# Nanobody variants against a prevent-host-death protein

An aspartate on a charge-rich helix marked this site on the prevent-host-death protein from Gammaproteobacteria, and serines in CDR2 of the starting nanobody hydrogen-bonded to it. Every structure and binding effect described here was computed, not measured.

Target sequence: MREVVKAMSQRAAREALGSPENFNGGVYVTKNGTPELFITTAADRAQELADLHQAREDKALVKLVALATQDIGRKGRSYSEDEALTLLRAART

Starting nanobody (VHH): QVQLQESGGGLVQAGGSLRLSCTTSGFDFSEYSMSWFRQAPGEEREFVGKISPSGRRTRYADSVKGRFTISRDNAKNTFYLQMNSLKTEDTAVYYCAASSPLRPDPDWGQGTQVTVSS

Structure prediction before any mutation:
Amino acid sequence: MREVVKAMSQRAAREALGSPENFNGGVYVTKNGTPELFITTAADRAQELADLHQAREDKALVKLVALATQDIGRKGRSYSEDEALTLLRAART
Amino acid sequence: QVQLQESGGGLVQAGGSLRLSCTTSGFDFSEYSMSWFRQAPGEEREFVGKISPSGRRTRYADSVKGRFTISRDNAKNTFYLQMNSLKTEDTAVYYCAASSPLRPDPDWGQGTQVTVSS
């Protein structure tokens, strides 16, 4: 199966609305070759947003590690469980 | 300025392996889904695989499942394609593309040539 940039005419999109699976991964709807609409499934959209949230949480964890490493270098101390939780919460905001 | 640069293409014998890289700059890589596409002469550009921003979700074209593996390293702003068990029909220019779940318009690289000889 070949997949370029997914696009369809407004007429084809109207015919496809009965089966939401036709819009998996997102589809541009064109008018005279110009993209006018972008249609995707609600499940696909929710899944993409959930993954983006996860990516941001991963980055916050990396930031926590960086802050903890910087604090150790500056103060020469280890972290208690309560201190680690506090840093984790700050990095996650 | 958004930049995507593919590398690692070349000539390889059928049955062989090759690893492509896509290095990126000018945007927050961790916010983007990354995709590989390929285009053989006289044909339309064809989807190969997509990896989500966190790297936890992947999707592949049926023609490459089990042979190709995509991955990303968000710390290095780099996206990869490992190609194993290569076939002559895999010969194409390979492109990386970046798109955001919030802004689906893709940015494209310039492409790298992969040639598989029999």

Numbering is sequential along each chain and follows no antibody scheme. Each variant was built on and compared with the template, the best design up to that point.

## 1. S52K and D105R

Binder Ser52 in CDR2 hydrogen-bonded to target Asp51, while Asp105 in CDR3 only grazed target Tyr28. Replacing both was computed to be unfavorable. The variant could not be placed reliably on the target, so no contacts explained the result.

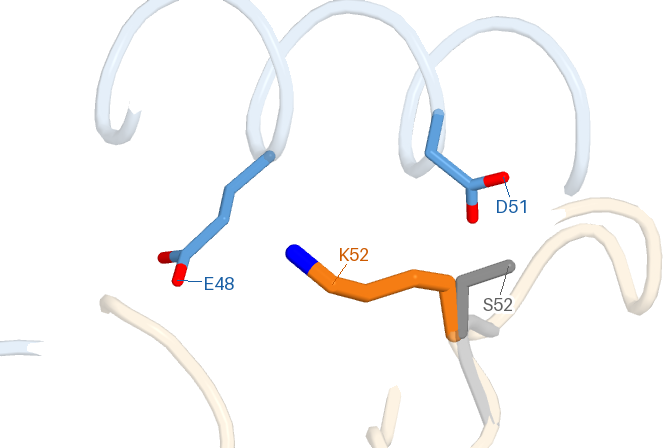
S52K laid onto the template's pose near target Glu48 and Asp51, with the old side chain gray, the new one orange and target residues blue. Dashes in these pictures mark polar contacts in a single prediction; the text counts only contacts that most of the models share.

## 2. D28F and R56N

Binder Asp28 in CDR1 formed a salt bridge with target Lys59. Binder Arg56 in CDR2 paired with target Asp58 and lay against Gln54. The variant was predicted to bind far more weakly, and its pose was uncertain. Losing complementary charges along the helix was a plausible cause.

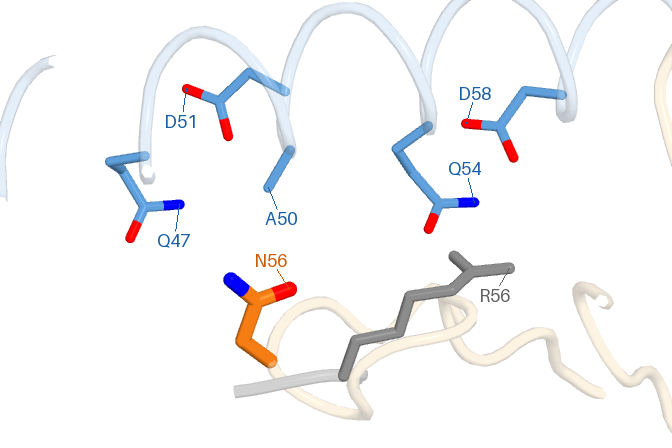
R56N with target Gln47, Ala50, Asp51, Gln54 and Asp58.

## 3. P106D

Binder Pro106 in CDR3 had no lasting contact with the target. Its substitution was predicted to be neutral and was not kept. Asp106 hydrogen-bonded to and rested against target Tyr28, and binder Lys50 paired with target Glu48. However, binder Pro104 left target Phe38, and the hydrogen bond from binder Arg57 to target Gln47 moved to that residue's backbone. Gains and losses may have cancelled.

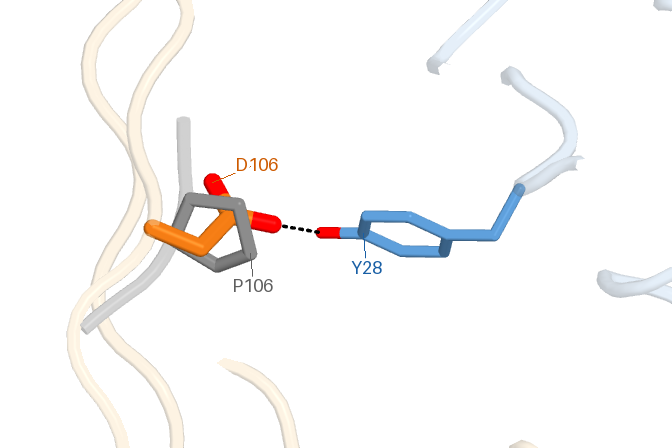
P106D beside target Tyr28, with the old binder laid onto the new pose.

## 4. E31Y and S54V

Binder Glu31 in CDR1 lay against target Leu52 and formed a salt bridge with target Arg56. Binder Ser54 in CDR2 touched target Ala55 and hydrogen-bonded to Asp51 through both backbone and side chain. Computed binding went down sharply, and no dependable pose emerged. Tyrosine lacks the charge and valine the hydroxyl used in those contacts, so either could have been responsible.

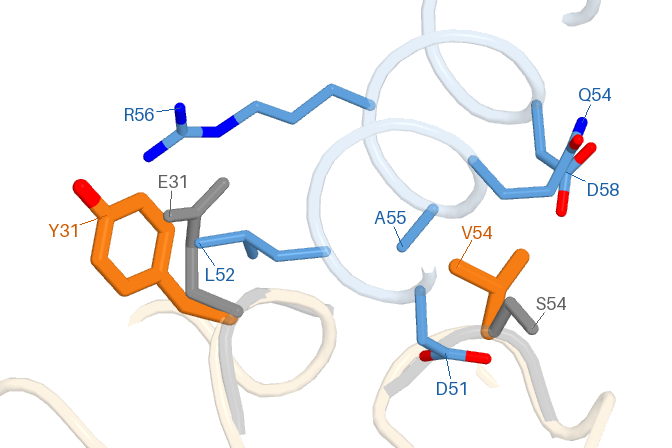
E31Y and S54V laid onto the template's pose, with target Asp51, Leu52, Ala55 and Arg56 among the residues drawn.

## 5. D107Y

Binder Asp107 in CDR3 made no consistent target contact. Tyrosine here was expected to neither help nor hurt, and the template stayed unchanged. Although binder Lys50 gained a salt bridge with target Glu48, Tyr107 found no steady partner, suggesting that this side chain lay outside the interface.

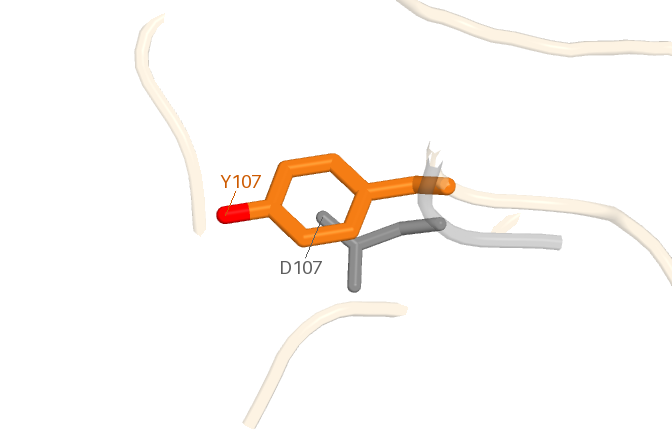
D107Y, with no target residue close enough to be drawn.

## 6. S52G and P106D

This variant removed the side chain of binder Ser52, which hydrogen-bonded to target Asp51, and again replaced the unengaged Pro106. The pair was predicted to be beneficial, and the variant became the template.

Gly52 only brushed target Asp51, while Asp106 again engaged target Tyr28 and binder Lys50 paired with target Glu48. In addition, binder Pro53 settled against target Leu52, and binder Arg57 formed a salt bridge with target Asp44. Because P106D alone had been neutral, the gain probably depended on glycine, alone or together with Asp106. Its small size may have let CDR2 fit the helix more closely.

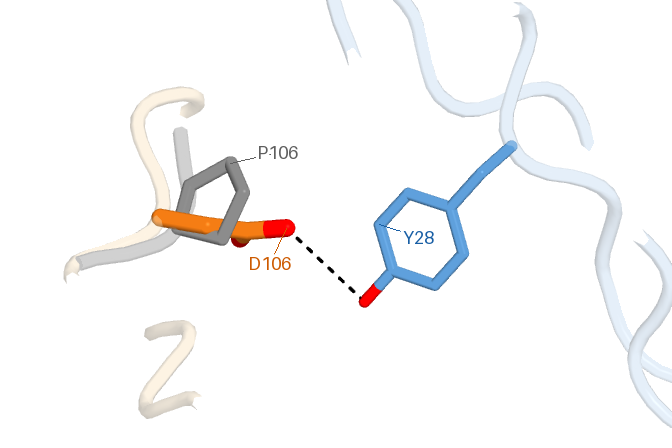
P106D and target Tyr28, with the previous binder overlaid on the new pose.

## 7. R56H

In the new template, binder Arg56 still lay along target Gln54 and paired with Asp58. Histidine was expected to hurt binding. His56 made only glancing contact with target Asp51 and Gln54, and binder Arg57 lost its salt bridge to target Asp44. A shorter, mostly uncharged side chain probably could not replace arginine opposite target Asp58.

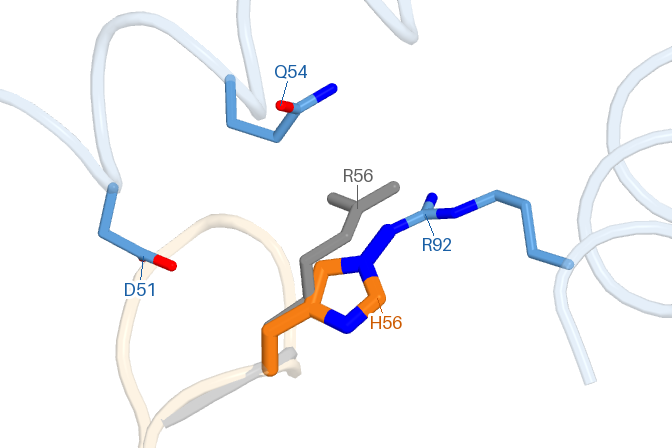
R56H with target Asp51, Gln54 and Arg92, the old binder laid onto the new pose.

## 8. G52H and L102V

Binder Gly52 scarcely met target Asp51, whereas Leu102 in CDR3 made hydrophobic contact with target Leu52. With both replaced, computed binding went down.

His52 pressed against target Glu48 and Asp51, and Val102 only skimmed target Arg45 and Leu49. Binder Pro101 gained contact with target Leu49, but binder Arg57 lost its polar links to target Asp44 and Gln47, and binder Arg56 approached the like charge of target Arg92. Crowding in CDR2 or shorter reach in CDR3 could each have contributed.

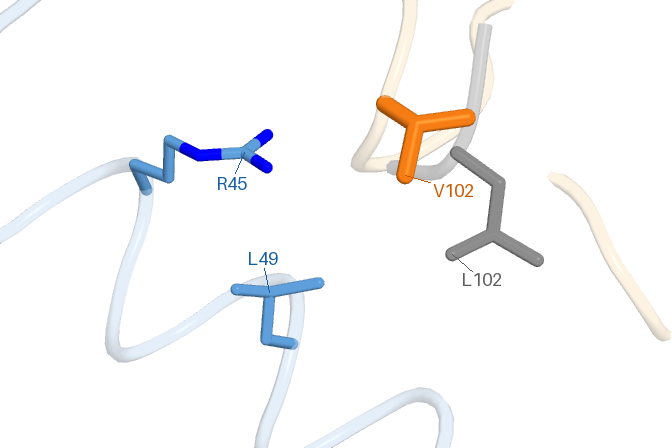
L102V near target Arg45 and Leu49, with the old binder laid onto the new pose.

## 9. E31Y and R57K

Binder Glu31 touched target Leu52 and paired with target Arg56. Binder Arg57 in CDR2 formed a salt bridge with target Asp44 and a hydrogen bond with Gln47. The combination was computed to be strongly unfavorable and gave no trustworthy pose. Both variants containing E31Y had fared very poorly, which cast suspicion on the lost negative charge, but neither isolated it.

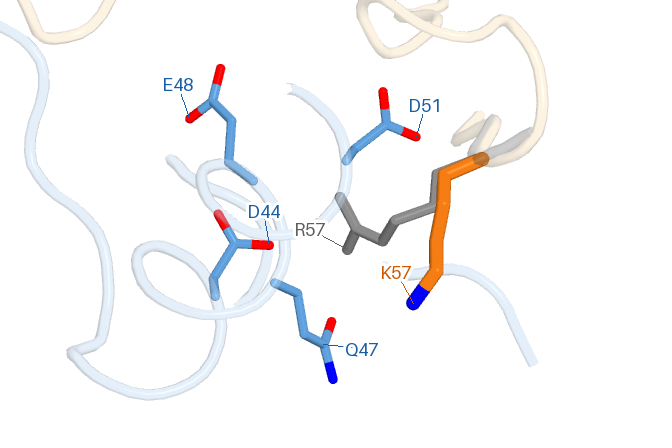
R57K laid onto the template's pose beside target Asp44, Gln47, Glu48 and Asp51.

## 10. R56N

Binder Arg56, the partner of target Gln54 and Asp58, became asparagine, this time without another substitution. The change was predicted to be deleterious. Like histidine, Asn56 merely grazed target Asp51 and Gln54 and made no salt bridge. Together, these results suggested that the position needed length and positive charge.

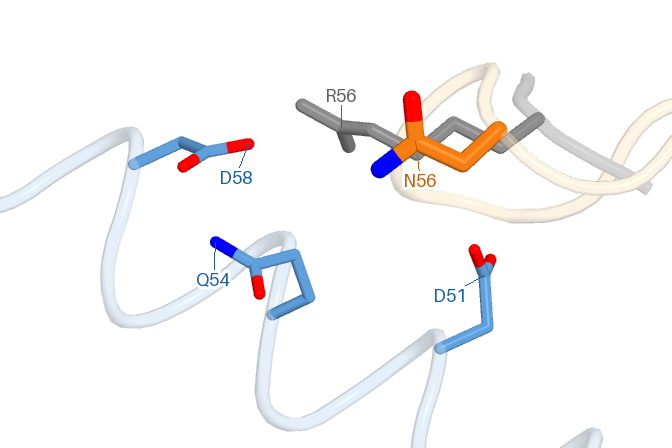
R56N with target Asp51, Gln54 and Asp58.

## 11. R57F

Binder Arg57 paired with target Asp44 and lay against Gln47, to which it also hydrogen-bonded. With phenylalanine there, the nanobody was predicted to bind far more tightly, and this variant became the template.

Phe57 lay across target Asp44, Gln47, Glu48 and Asp51, and its backbone hydrogen-bonded to Asp51. The pose shifted and added framework contacts: binder Phe37 met target Lys6, binder Phe47 met target Asn24, and binder Arg45 hydrogen-bonded to the backbone of target Val5. Binder Glu31 lost contact with target Leu52. Even polar side chains offer carbon surface to a flat ring, and this packing, with the new pose, apparently outweighed the lost salt bridge.

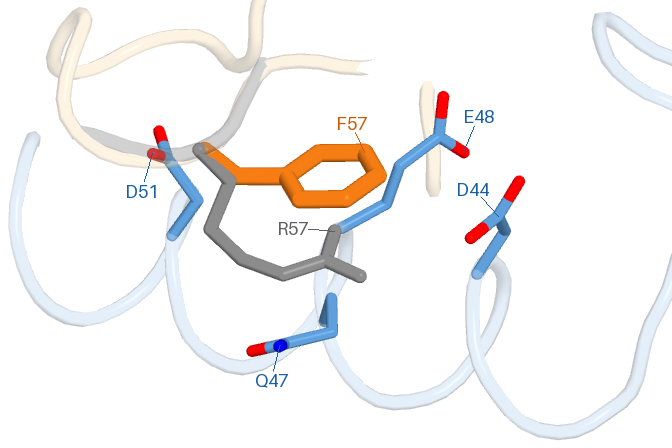
R57F with target Asp44, Gln47, Glu48 and Asp51, the old binder laid onto the new pose.

## 12. R59Y and P104F

Binder Arg59 in CDR2 touched target Asn24 and paired with Asp44. Binder Pro104 in CDR3 rested on target Phe38 and hydrogen-bonded through its backbone to Tyr28. These substitutions were expected to hurt considerably.

Phe104 kept proline's contacts and added packing with target Tyr28, while Tyr59 lay against target Gln47 with no salt bridge. Binder Arg45 lost its links to target Glu3 and Val5. The lost interactions probably outweighed the added aromatic contact, though neither substitution was tested alone.

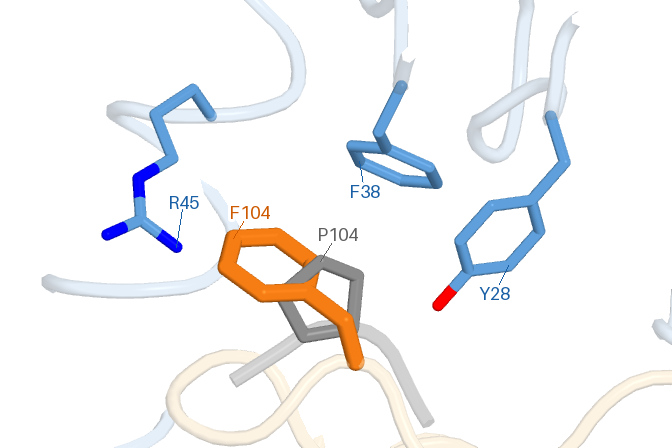
P104F with target Tyr28, Phe38 and Arg45.

## 13. S33T

Binder Ser33 in CDR1 hardly reached target Glu48. Threonine left computed binding about level and was not carried forward. Thr33 contacted and hydrogen-bonded to target Glu48, and binder Phe37 reached target Gly25. Binder Lys50 traded target Gly25 for a salt bridge with Asp44, while binder Arg45 lost its bridge to target Glu3. The exchange appeared roughly even.

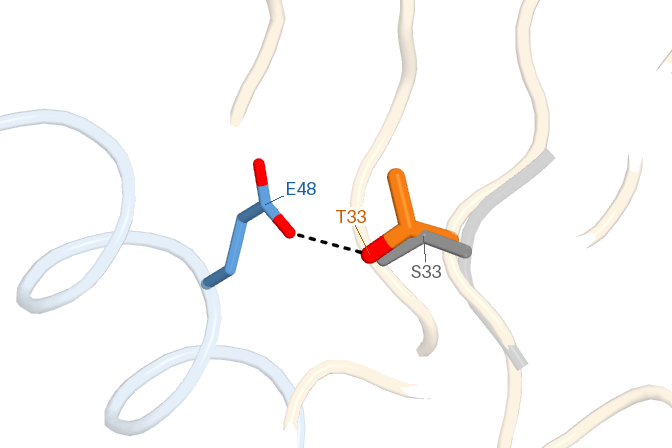
S33T beside target Glu48.

## 14. S33G and D106R

Binder Ser33 lightly touched target Glu48. Binder Asp106 sat against target Val5 and Tyr28 and hydrogen-bonded to the Val5 backbone. The variant was predicted to bind more weakly.

Gly33 had no stable contact, and Arg106 bonded instead to the backbones of target Gly25 and Gly26. Binder Phe37 moved from target Val5 to Gly25, and binder Lys50 paired with target Asp44. Binder Arg45 lost its polar links to target Glu3 and Val5. A looser hold on the target's N-terminal segment was a likely cause, although the substitutions were not separated.

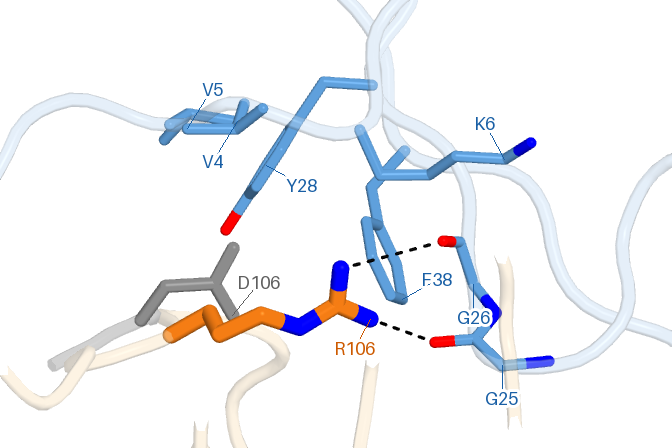
D106R with target Val4, Val5, Lys6, Gly25, Gly26, Tyr28 and Phe38.

## 15. K50T and F57R

Binder Lys50 in CDR2 paired with target Glu48 and hydrogen-bonded to the backbone of Gly25. Binder Phe57 covered the target helix between Asp44 and Asp51. Changing both was predicted to be highly deleterious, and the pose was unresolved. Reversing R57F plausibly explained much of the loss, leaving the role of K50T unknown.

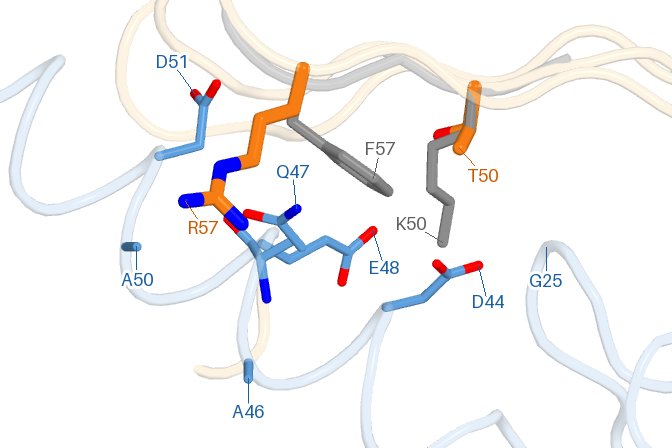
F57R and K50T laid onto the template's pose, with target residues including Gly25, Asp44, Gln47, Glu48 and Asp51.

## 16. E31D and G52S

Binder Glu31 formed a salt bridge with target Arg56, and binder Gly52 sat at the edge of target Asp51. Computed binding went down steeply, with no reliable pose to inspect. The shorter aspartate may have fallen short of its partner, or serine may have crowded CDR2 against the helix.

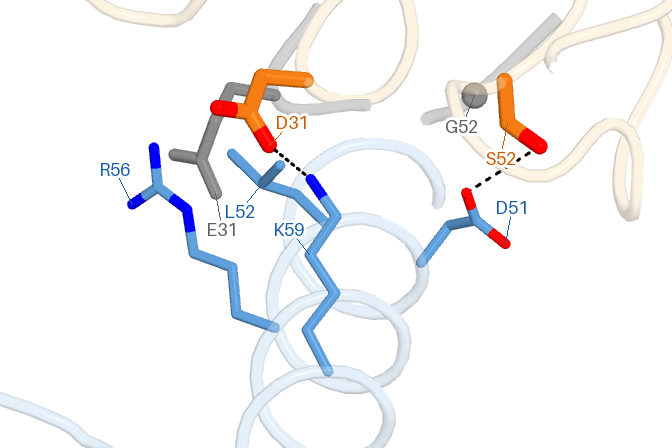
E31D and G52S with target Asp51, Leu52, Arg56 and Lys59.

## The best design and what the predictions favored

Variant 11, carrying S52G, R57F and P106D, ranked highest. It was predicted to bind far more tightly than the start, and its interface was modelled with moderate confidence.

Final sequence: QVQLQESGGGLVQAGGSLRLSCTTSGFDFSEYSMSWFRQAPGEEREFVGKIGPSGRFTRYADSVKGRFTISRDNAKNTFYLQMNSLKTEDTAVYYCAASSPLRPDDDWGQGTQVTVSS

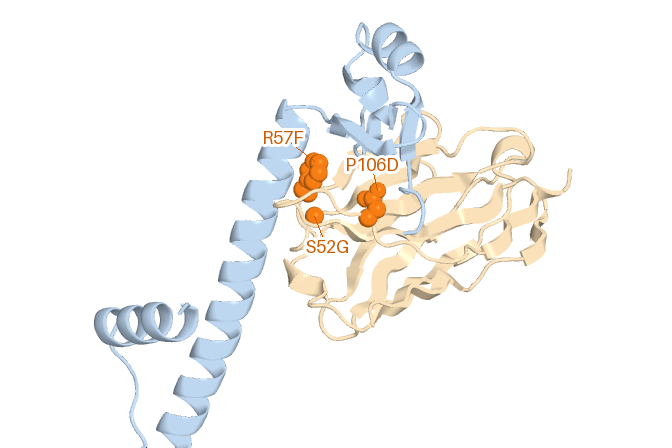
The whole final complex, with the target pale blue, the binder pale orange and side chains that differ from the start as orange spheres.

The predictions favored a CDR2 fitted closely around target Asp51. The clearest evidence supported an aromatic ring at binder position 57 and a long, positive side chain at 56 reaching target Asp58. Glycine at binder position 52 was also favored, though always tested in combination.

Paired substitutions gave less direct support for the hydroxyl of binder Ser54, for binder Leu102 against target Leu52, and for matched charges along the helix. There, binder Asp28, Glu31, Lys50 and Arg59 faced target Lys59, Arg56, Glu48 and Asp44, respectively. Beyond the helix, binder Phe37, Arg45, Asp106 and Trp108 gathered around target Val5 in the model, and binder Pro104 rested on target Phe38.

Threonine at binder position 33 and tyrosine at 107 were tolerated without predicted gain. The predictions argued against shortening and neutralizing binder Arg56, and, less directly, against adding bulk at 52, removing the final design's charge pairs or loosening its contacts with the target's N-terminal segment.